Biochemist: The target is the primase C-terminal 2 domain-containing protein: MANTLIDCRFDALRGLGYTGTVNDMLYAYWLAQGGTGGTLNDRWFSALGVLGQTENTLSDRWFEYLGSLGYVGRVNDRELEYWCGILNATPWNDGEGWNDPDPWND

The starting nanobody, numbered sequentially like the target, is: EVQLVESGGGLVQTGDSLRLSCAASGSPIVILEYAWFRQAPGKQRELVARVRINGNTEYADFAKVRFTISRDTAKQTVYLQMSSLRPEDTAVYYCAVSSPRYDYWGQGTQVTVSS

Predicted complex (target, then binder):
Amino acid sequence: MANTLIDCRFDALRGLGYTGTVNDMLYAYWLAQGGTGGTLNDRWFSALGVLGQTENTLSDRWFEYLGSLGYVGRVNDRELEYWCGILNATPWNDGEGWNDPDPWND
Amino acid sequence: EVQLVESGGGLVQTGDSLRLSCAASGSPIVILEYAWFRQAPGKQRELVARVRINGNTEYADFAKVRFTISRDTAKQTVYLQMSSLRPEDTAVYYCAVSSPRYDYWGQGTQVTVSS
């Protein structure tokens, strides 16, 4: 099954416990990061500022933020890996989490 | 880099309360979940409680009544309020933070509950 940005992002946000349209969920997601402002893009931009980004545009902040996490390639490639990574992670289900024998990461 | 620092552990008597704190310091990160785990000597590490980015909480059965997880998102800090402590709660308590791509663990804080 092909993983597209729309598929991974929607499903990742639902897996994080958000509800509503994808825009409703993104709005809540970036608010949770300390984003401010009335529009989704304002919140996203300001949240990336809280996360340490100083660039003058949302696109540049997002590109550099994703790069800071170690993703490479064009912004769309980085964003796909970001959301698909969140979606495909299985951290802490019912005390078992990551299939790591200990939660202690050596 | 990101470091998790636990505090608030110690030696207490049965029936006492303790509040554990864990702050994520260093570069700001997206936090998808905070969690507390504990490990008693000779036992496997077990989940105590978690709070997700949307605010939902989950607790292990032994913690449901006696423990409360909370967070201060502005300070990137998670708390565990423990009440009615029992000797069985004696363990090293670890905080953990899940973020996009990476998970982080604290070094642990000892909680010892005497009779």

All structures and binding effects here are computed by a model, not measured.

What does p.Glu33Tyr in the binder's CDR1 do?

Structural biologist: Predicted affinity increases, so we keep it. Glu33 packs against target Trp92; tyrosine retains that contact and adds target Leu16. An aromatic ring probably suits these hydrophobic neighbours better than a carboxylate.

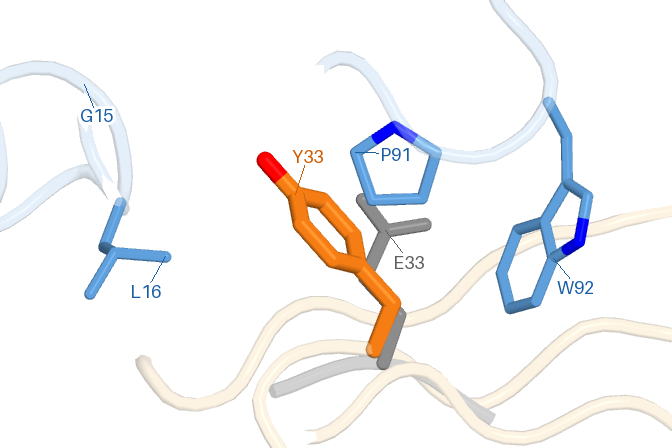
The p.Glu33Tyr site near target Leu16 and Trp92, with the old side chain gray, the new one orange and target residues blue. Dashes in these pictures mark polar contacts in a single prediction; a bond that most other predictions lack is treated as absent in the text.

Biochemist: And p.Arg52Lys in CDR2?

Structural biologist: The predicted effect is neutral, so arginine stays. Either long, positive side chain donates a hydrogen bond to the backbone of target Gly15.

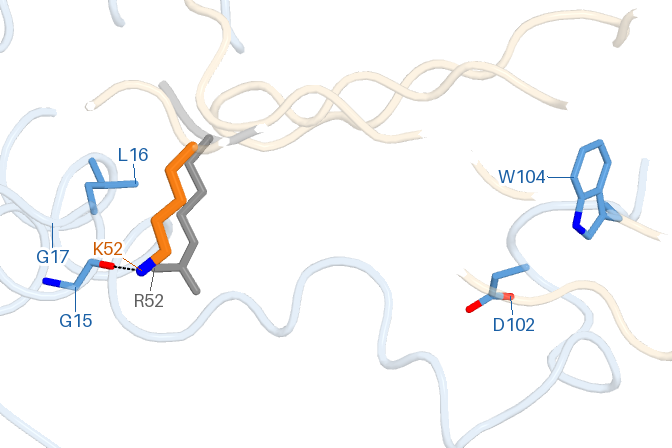
Mutation p.Arg52Lys beside target Gly15 and Leu16.

Biochemist: How about p.Val30Leu/p.Ser98Asn, in CDR1 and CDR3?

Structural biologist: It ranks about the same and is not kept. Leu30 adds target Tyr29 and Trp30 to valine's partners, target Gln33 and Leu51. Asn98 reaches target Trp92, where serine has no stable contact. Extra contacts need not improve a prediction.

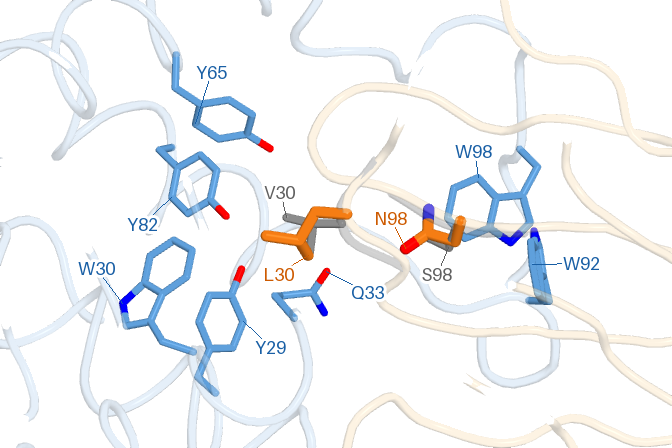
Mutations p.Val30Leu/p.Ser98Asn with target Tyr29, Trp30, Gln33 and Trp92.

Biochemist: What about p.Pro28Val in CDR1 with p.Tyr102Arg/p.Asp103Glu in CDR3?

Structural biologist: That mutant ranks far worse, and the model cannot place it reliably. Beforehand, Pro28 touches target Leu51, Tyr102 hydrogen-bonds to the backbone of target Leu69, and Asp103 has no consistent partner. No single mutation can be blamed.

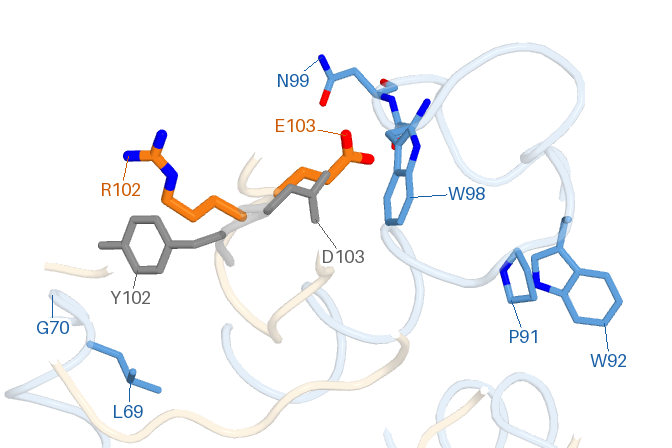
Mutations p.Tyr102Arg/p.Asp103Glu near target Leu69 and Trp98.

Biochemist: And p.Arg52Lys/p.Pro100Leu/p.Tyr102Arg?

Structural biologist: Predicted affinity decreases sharply, again without a trustworthy pose. Lys52 is neutral alone, so suspicion falls on CDR3: replacing the rigid Pro100 against target Tyr82 and Ile86, losing Tyr102's hydrogen bond, or both.

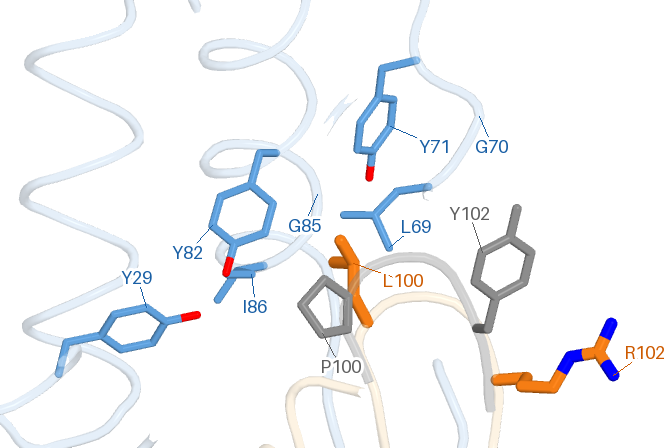
Mutations p.Pro100Leu/p.Tyr102Arg near target Leu69, Tyr82 and Ile86.

Biochemist: What happens with p.Val30Thr/p.Arg52Lys?

Structural biologist: It is a better predicted binder and becomes the best design so far. Threonine is valine's size but carries a hydroxyl; it gives up target Leu51 and hydrogen-bonds to target Gln33 and Tyr65. The pose moves, and Tyr102 loses its bond to target Leu69. Lys52 still binds the target's Gly15 backbone and is neutral alone, so Thr30 is the likelier cause.

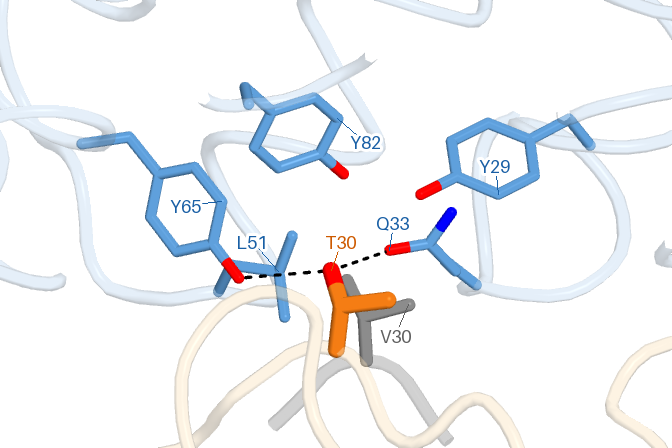
Mutation p.Val30Thr with target Gln33, Leu51 and Tyr65.

Biochemist: And p.Ile29Phe/p.Leu32Ile in CDR1 with p.Ile53Tyr in CDR2?

Structural biologist: The predicted effect is strongly negative. Position 29 loses target Leu69, position 32 loses target Leu16, and Tyr53 leaves target Leu16, Tyr18 and Tyr29, though it hydrogen-bonds to the target's Ala32 backbone. The binder shifts, and Thr30 lets go of target Gln33. The new shapes apparently fit this hydrophobic patch badly.

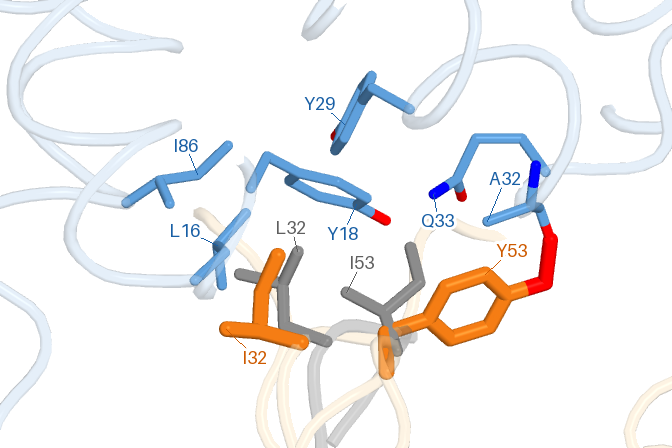
Mutations p.Leu32Ile/p.Ile53Tyr with target Leu16, Tyr18, Ala32 and Ile86.

Biochemist: What of p.Leu32Phe/p.Ile53Val/p.Asp103Ser?

Structural biologist: It is a much poorer predicted binder. Phe32 retains target Leu16 and Ile86, and position 103 stays marginal. The shorter Val53 loses target Tyr29, Ala32 and Gln33, while Thr30 trades its bond to target Gln33 for one to target Tyr82. Lost packing is a plausible cause, though not isolated.

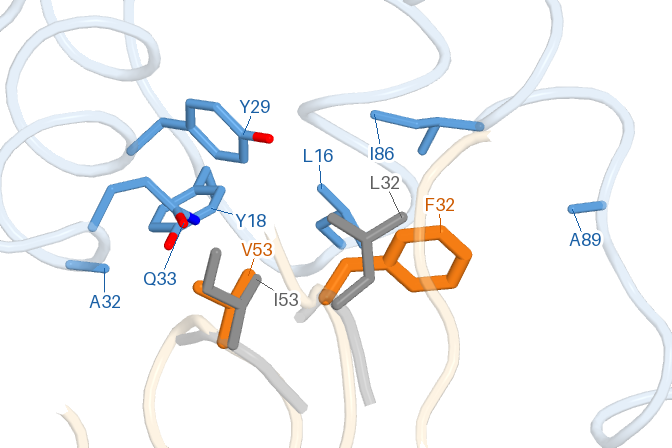
Mutations p.Leu32Phe/p.Ile53Val with target Leu16, Tyr29, Ala32 and Ile86.

Biochemist: And p.Lys52Tyr alone?

Structural biologist: It ranks far worse, with no dependable pose. Lysine and arginine can both reach the target's Gly15 backbone; I infer that a stiff, bulky ring cannot take their place.

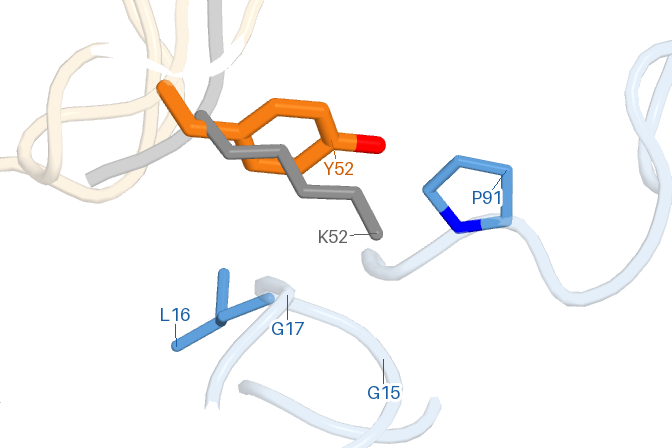
Mutation p.Lys52Tyr near target Gly15 and Leu16.

Biochemist: How does p.Arg50Phe/p.Arg101Gly/p.Tyr102Arg, spanning CDR2 and CDR3, fare?

Structural biologist: It is superior by the score, and all three carry forward. Phe50 gives up arginine's hydrogen bond to the target's Trp92 backbone and packs on target Pro91 and Trp92, ring-shaped partners suited to phenylalanine. In a shifted pose, Gly101 replaces arginine's contacts with target Gly70 and Tyr71 with a backbone hydrogen bond to the latter. Arg102 finds no lasting partner, but Tyr102 had become marginal, perhaps explaining why this swap is now tolerated.

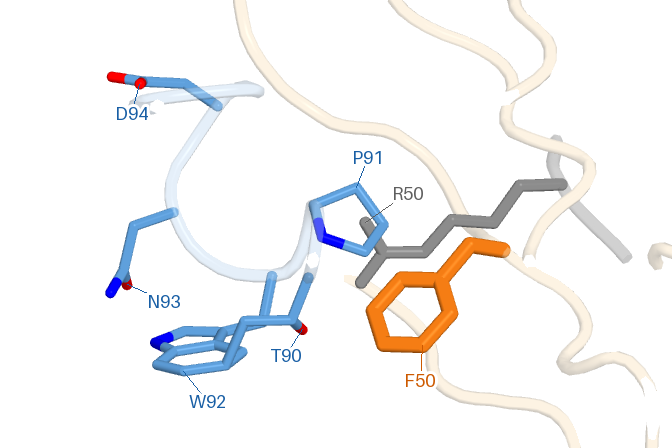
Mutation p.Arg50Phe beside target Pro91 and Trp92.

Biochemist: And p.Tyr33Phe in CDR1 with p.Ala96Arg/p.Gly101Leu in CDR3?

Structural biologist: Predicted affinity decreases. The pose changes: Phe33 keeps target Thr90 and Pro91 but loses target Leu16 and Trp98, and Arg96 loses alanine's contact with that tryptophan. Leu101 adds packing on target Gly70 and Tyr71, apparently too little to compensate.

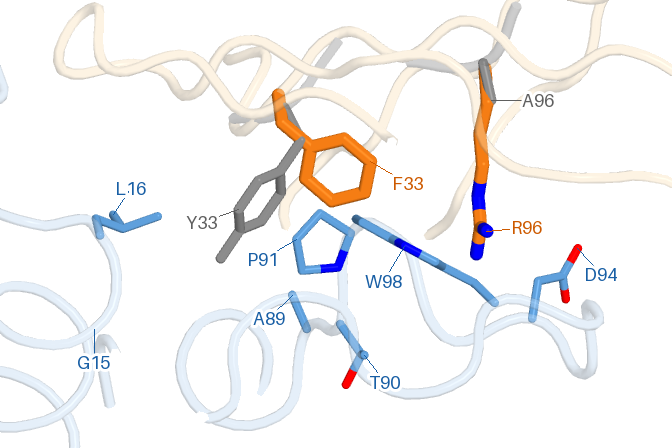
Mutations p.Tyr33Phe/p.Ala96Arg with target Leu16, Pro91 and Trp98.

Biochemist: What about p.Ile53Gln/p.Asn54Ile/p.Asn56Gln, all in CDR2?

Structural biologist: This mutant is inferior by the score. Gln53 hydrogen-bonds to target Tyr18 and Gln33 but loses target Leu16. Ile54 still packs but cannot make asparagine's bond to the target's Gly17 backbone. Position 56 hardly participates either way. The patch seems to prefer hydrophobic 53 and polar 54.

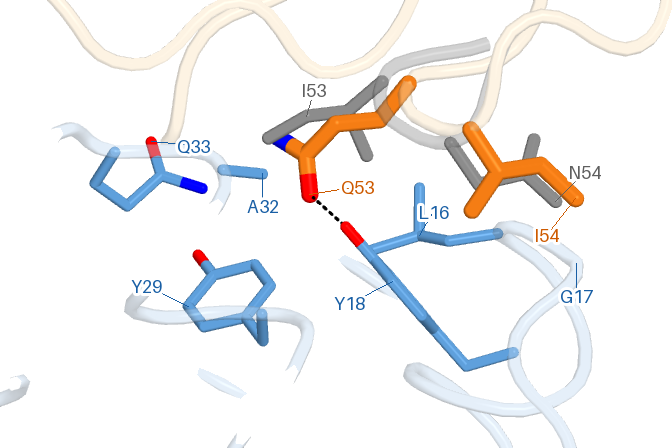
Mutations p.Ile53Gln/p.Asn54Ile with target Leu16, Gly17, Tyr18 and Gln33.

Biochemist: And p.Pro28Val in CDR1 with p.Val97Tyr/p.Asp103Met in CDR3?

Structural biologist: It ranks better, making it the best design so far. Position 28 still only grazes target Val50 and Leu51, and position 97 loses a faint contact with target Trp98. As the pose adjusts, Met103 settles against target Pro103 and Trp104, which aspartate did not engage. That hydrophobic packing may explain the gain, though methionine is not tested alone.

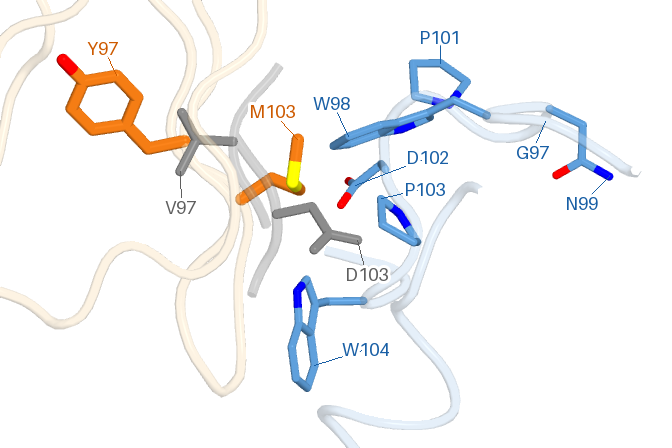
Mutations p.Val97Tyr/p.Asp103Met near target Trp98, Pro103 and Trp104.

Biochemist: What does p.Leu32Tyr/p.Tyr33Phe do?

Structural biologist: The predicted effect is strongly negative, and the binder's placement becomes uncertain. Leu32 sits against target Leu16, Tyr29 and Ile86, where tyrosine may be too large. Phe33 also lacks the hydroxyl available for Tyr33's hydrogen bond to target Thr90.

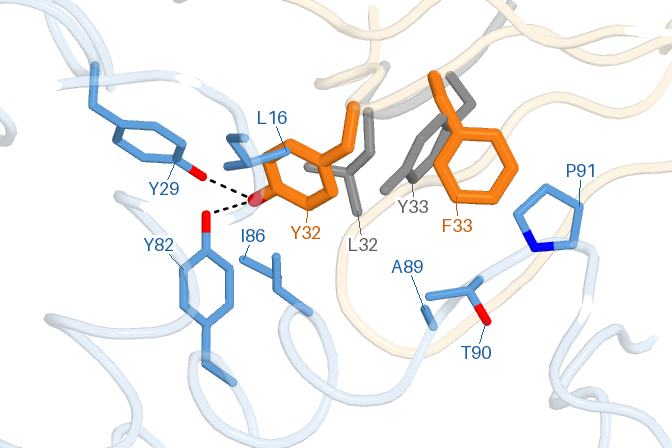
Mutations p.Leu32Tyr/p.Tyr33Phe with target Leu16, Tyr29, Ile86 and Thr90.

Biochemist: And p.Thr30Val/p.Tyr33Ser/p.Gly101Arg?

Structural biologist: It is a poorer predicted binder. Val30 forfeits the hydrogen bonds to target Gln33 and Tyr65. Ser33 bonds to the target's Asn93 backbone but abandons target Leu16, Thr90, Pro91 and Trp98. In the altered pose, Arg101 gains contacts, including a bond to the target's Leu69 backbone, but the CDR1 losses seem to outweigh them.

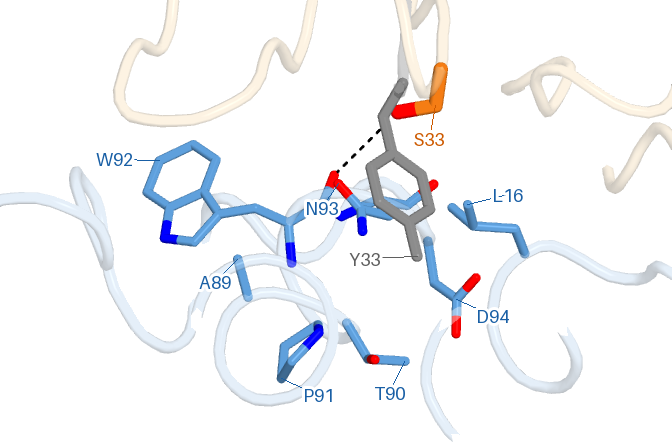
Mutation p.Tyr33Ser with target Leu16, Thr90, Pro91 and Asn93.

Biochemist: How about p.Val28Ser/p.Glu58Asn, in CDR1 and CDR2?

Structural biologist: It ranks worse. Ser28 packs on target Val50, which valine only brushes, and Asn58 gains a faint contact with target Asn93. These local changes do not explain the drop, although Tyr33 does lose packing on target Leu16 and Thr90.

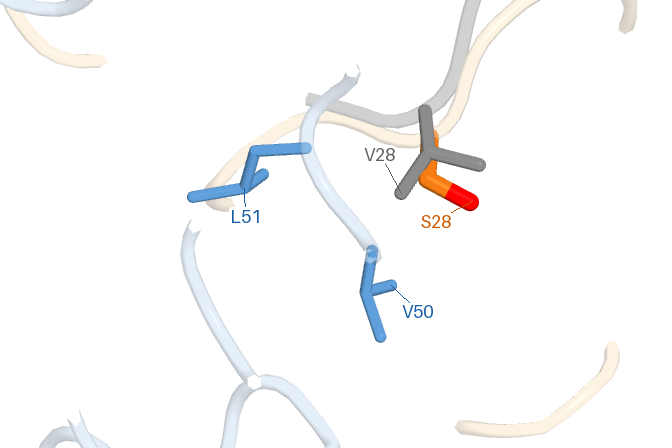
Mutation p.Val28Ser beside target Val50 and Leu51.

Biochemist: Which design is best overall?

Structural biologist: The one combining p.Pro28Val/p.Val30Thr/p.Glu33Tyr/p.Arg50Phe/p.Arg52Lys/p.Val97Tyr/p.Arg101Gly/p.Tyr102Arg/p.Asp103Met. It ranks far better than the start, with a confidently predicted interface: EVQLVESGGGLVQTGDSLRLSCAASGSVITILYYAWFRQAPGKQRELVAFVKINGNTEYADFAKVRFTISRDTAKQTVYLQMSSLRPEDTAVYYCAYSSPGRMYWGQGTQVTVSS

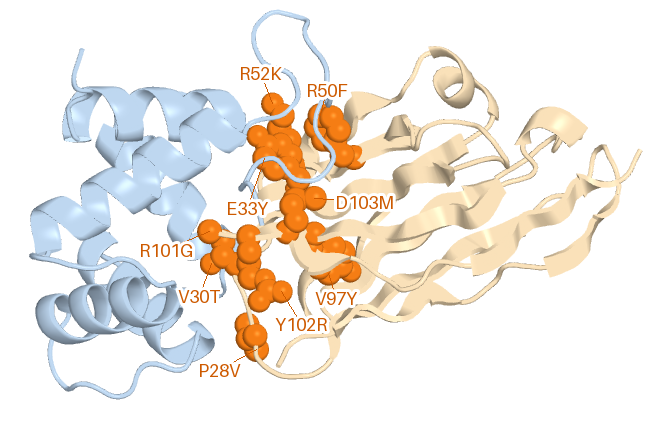
The final complex, with the target pale blue, the binder pale orange and side chains differing from the start as orange spheres.

Biochemist: So what does this target want from a binder?

Structural biologist: The predictions favor a hydrophobic core around target Leu16, made from binder Leu32, Tyr33 and Ile53, with Pro100 against target Tyr82 and Ile86. Around it they favor hydrogen-bonding side chains: Thr30 for target Gln33 and Tyr65, lysine or arginine at 52 for the target's Gly15 backbone, and Asn54 for its Gly17 backbone.

The target's tryptophan-rich tail appears to want nonpolar partners. Binder Tyr33, Ala35, Phe37, Leu47 and Phe50 gather around target Trp98, while Met103 meets target Pro103 and Trp104, and binder Ser98 and Ser99 hydrogen-bond to the latter. The tail's contacts change between poses, so those details are less certain.

The predictions argue against tyrosine at 52 and, though only from combined mutations, against replacing Leu32, Tyr33, Ile53 or Pro100. Above all, they discourage giving up core packing for a new hydrogen bond.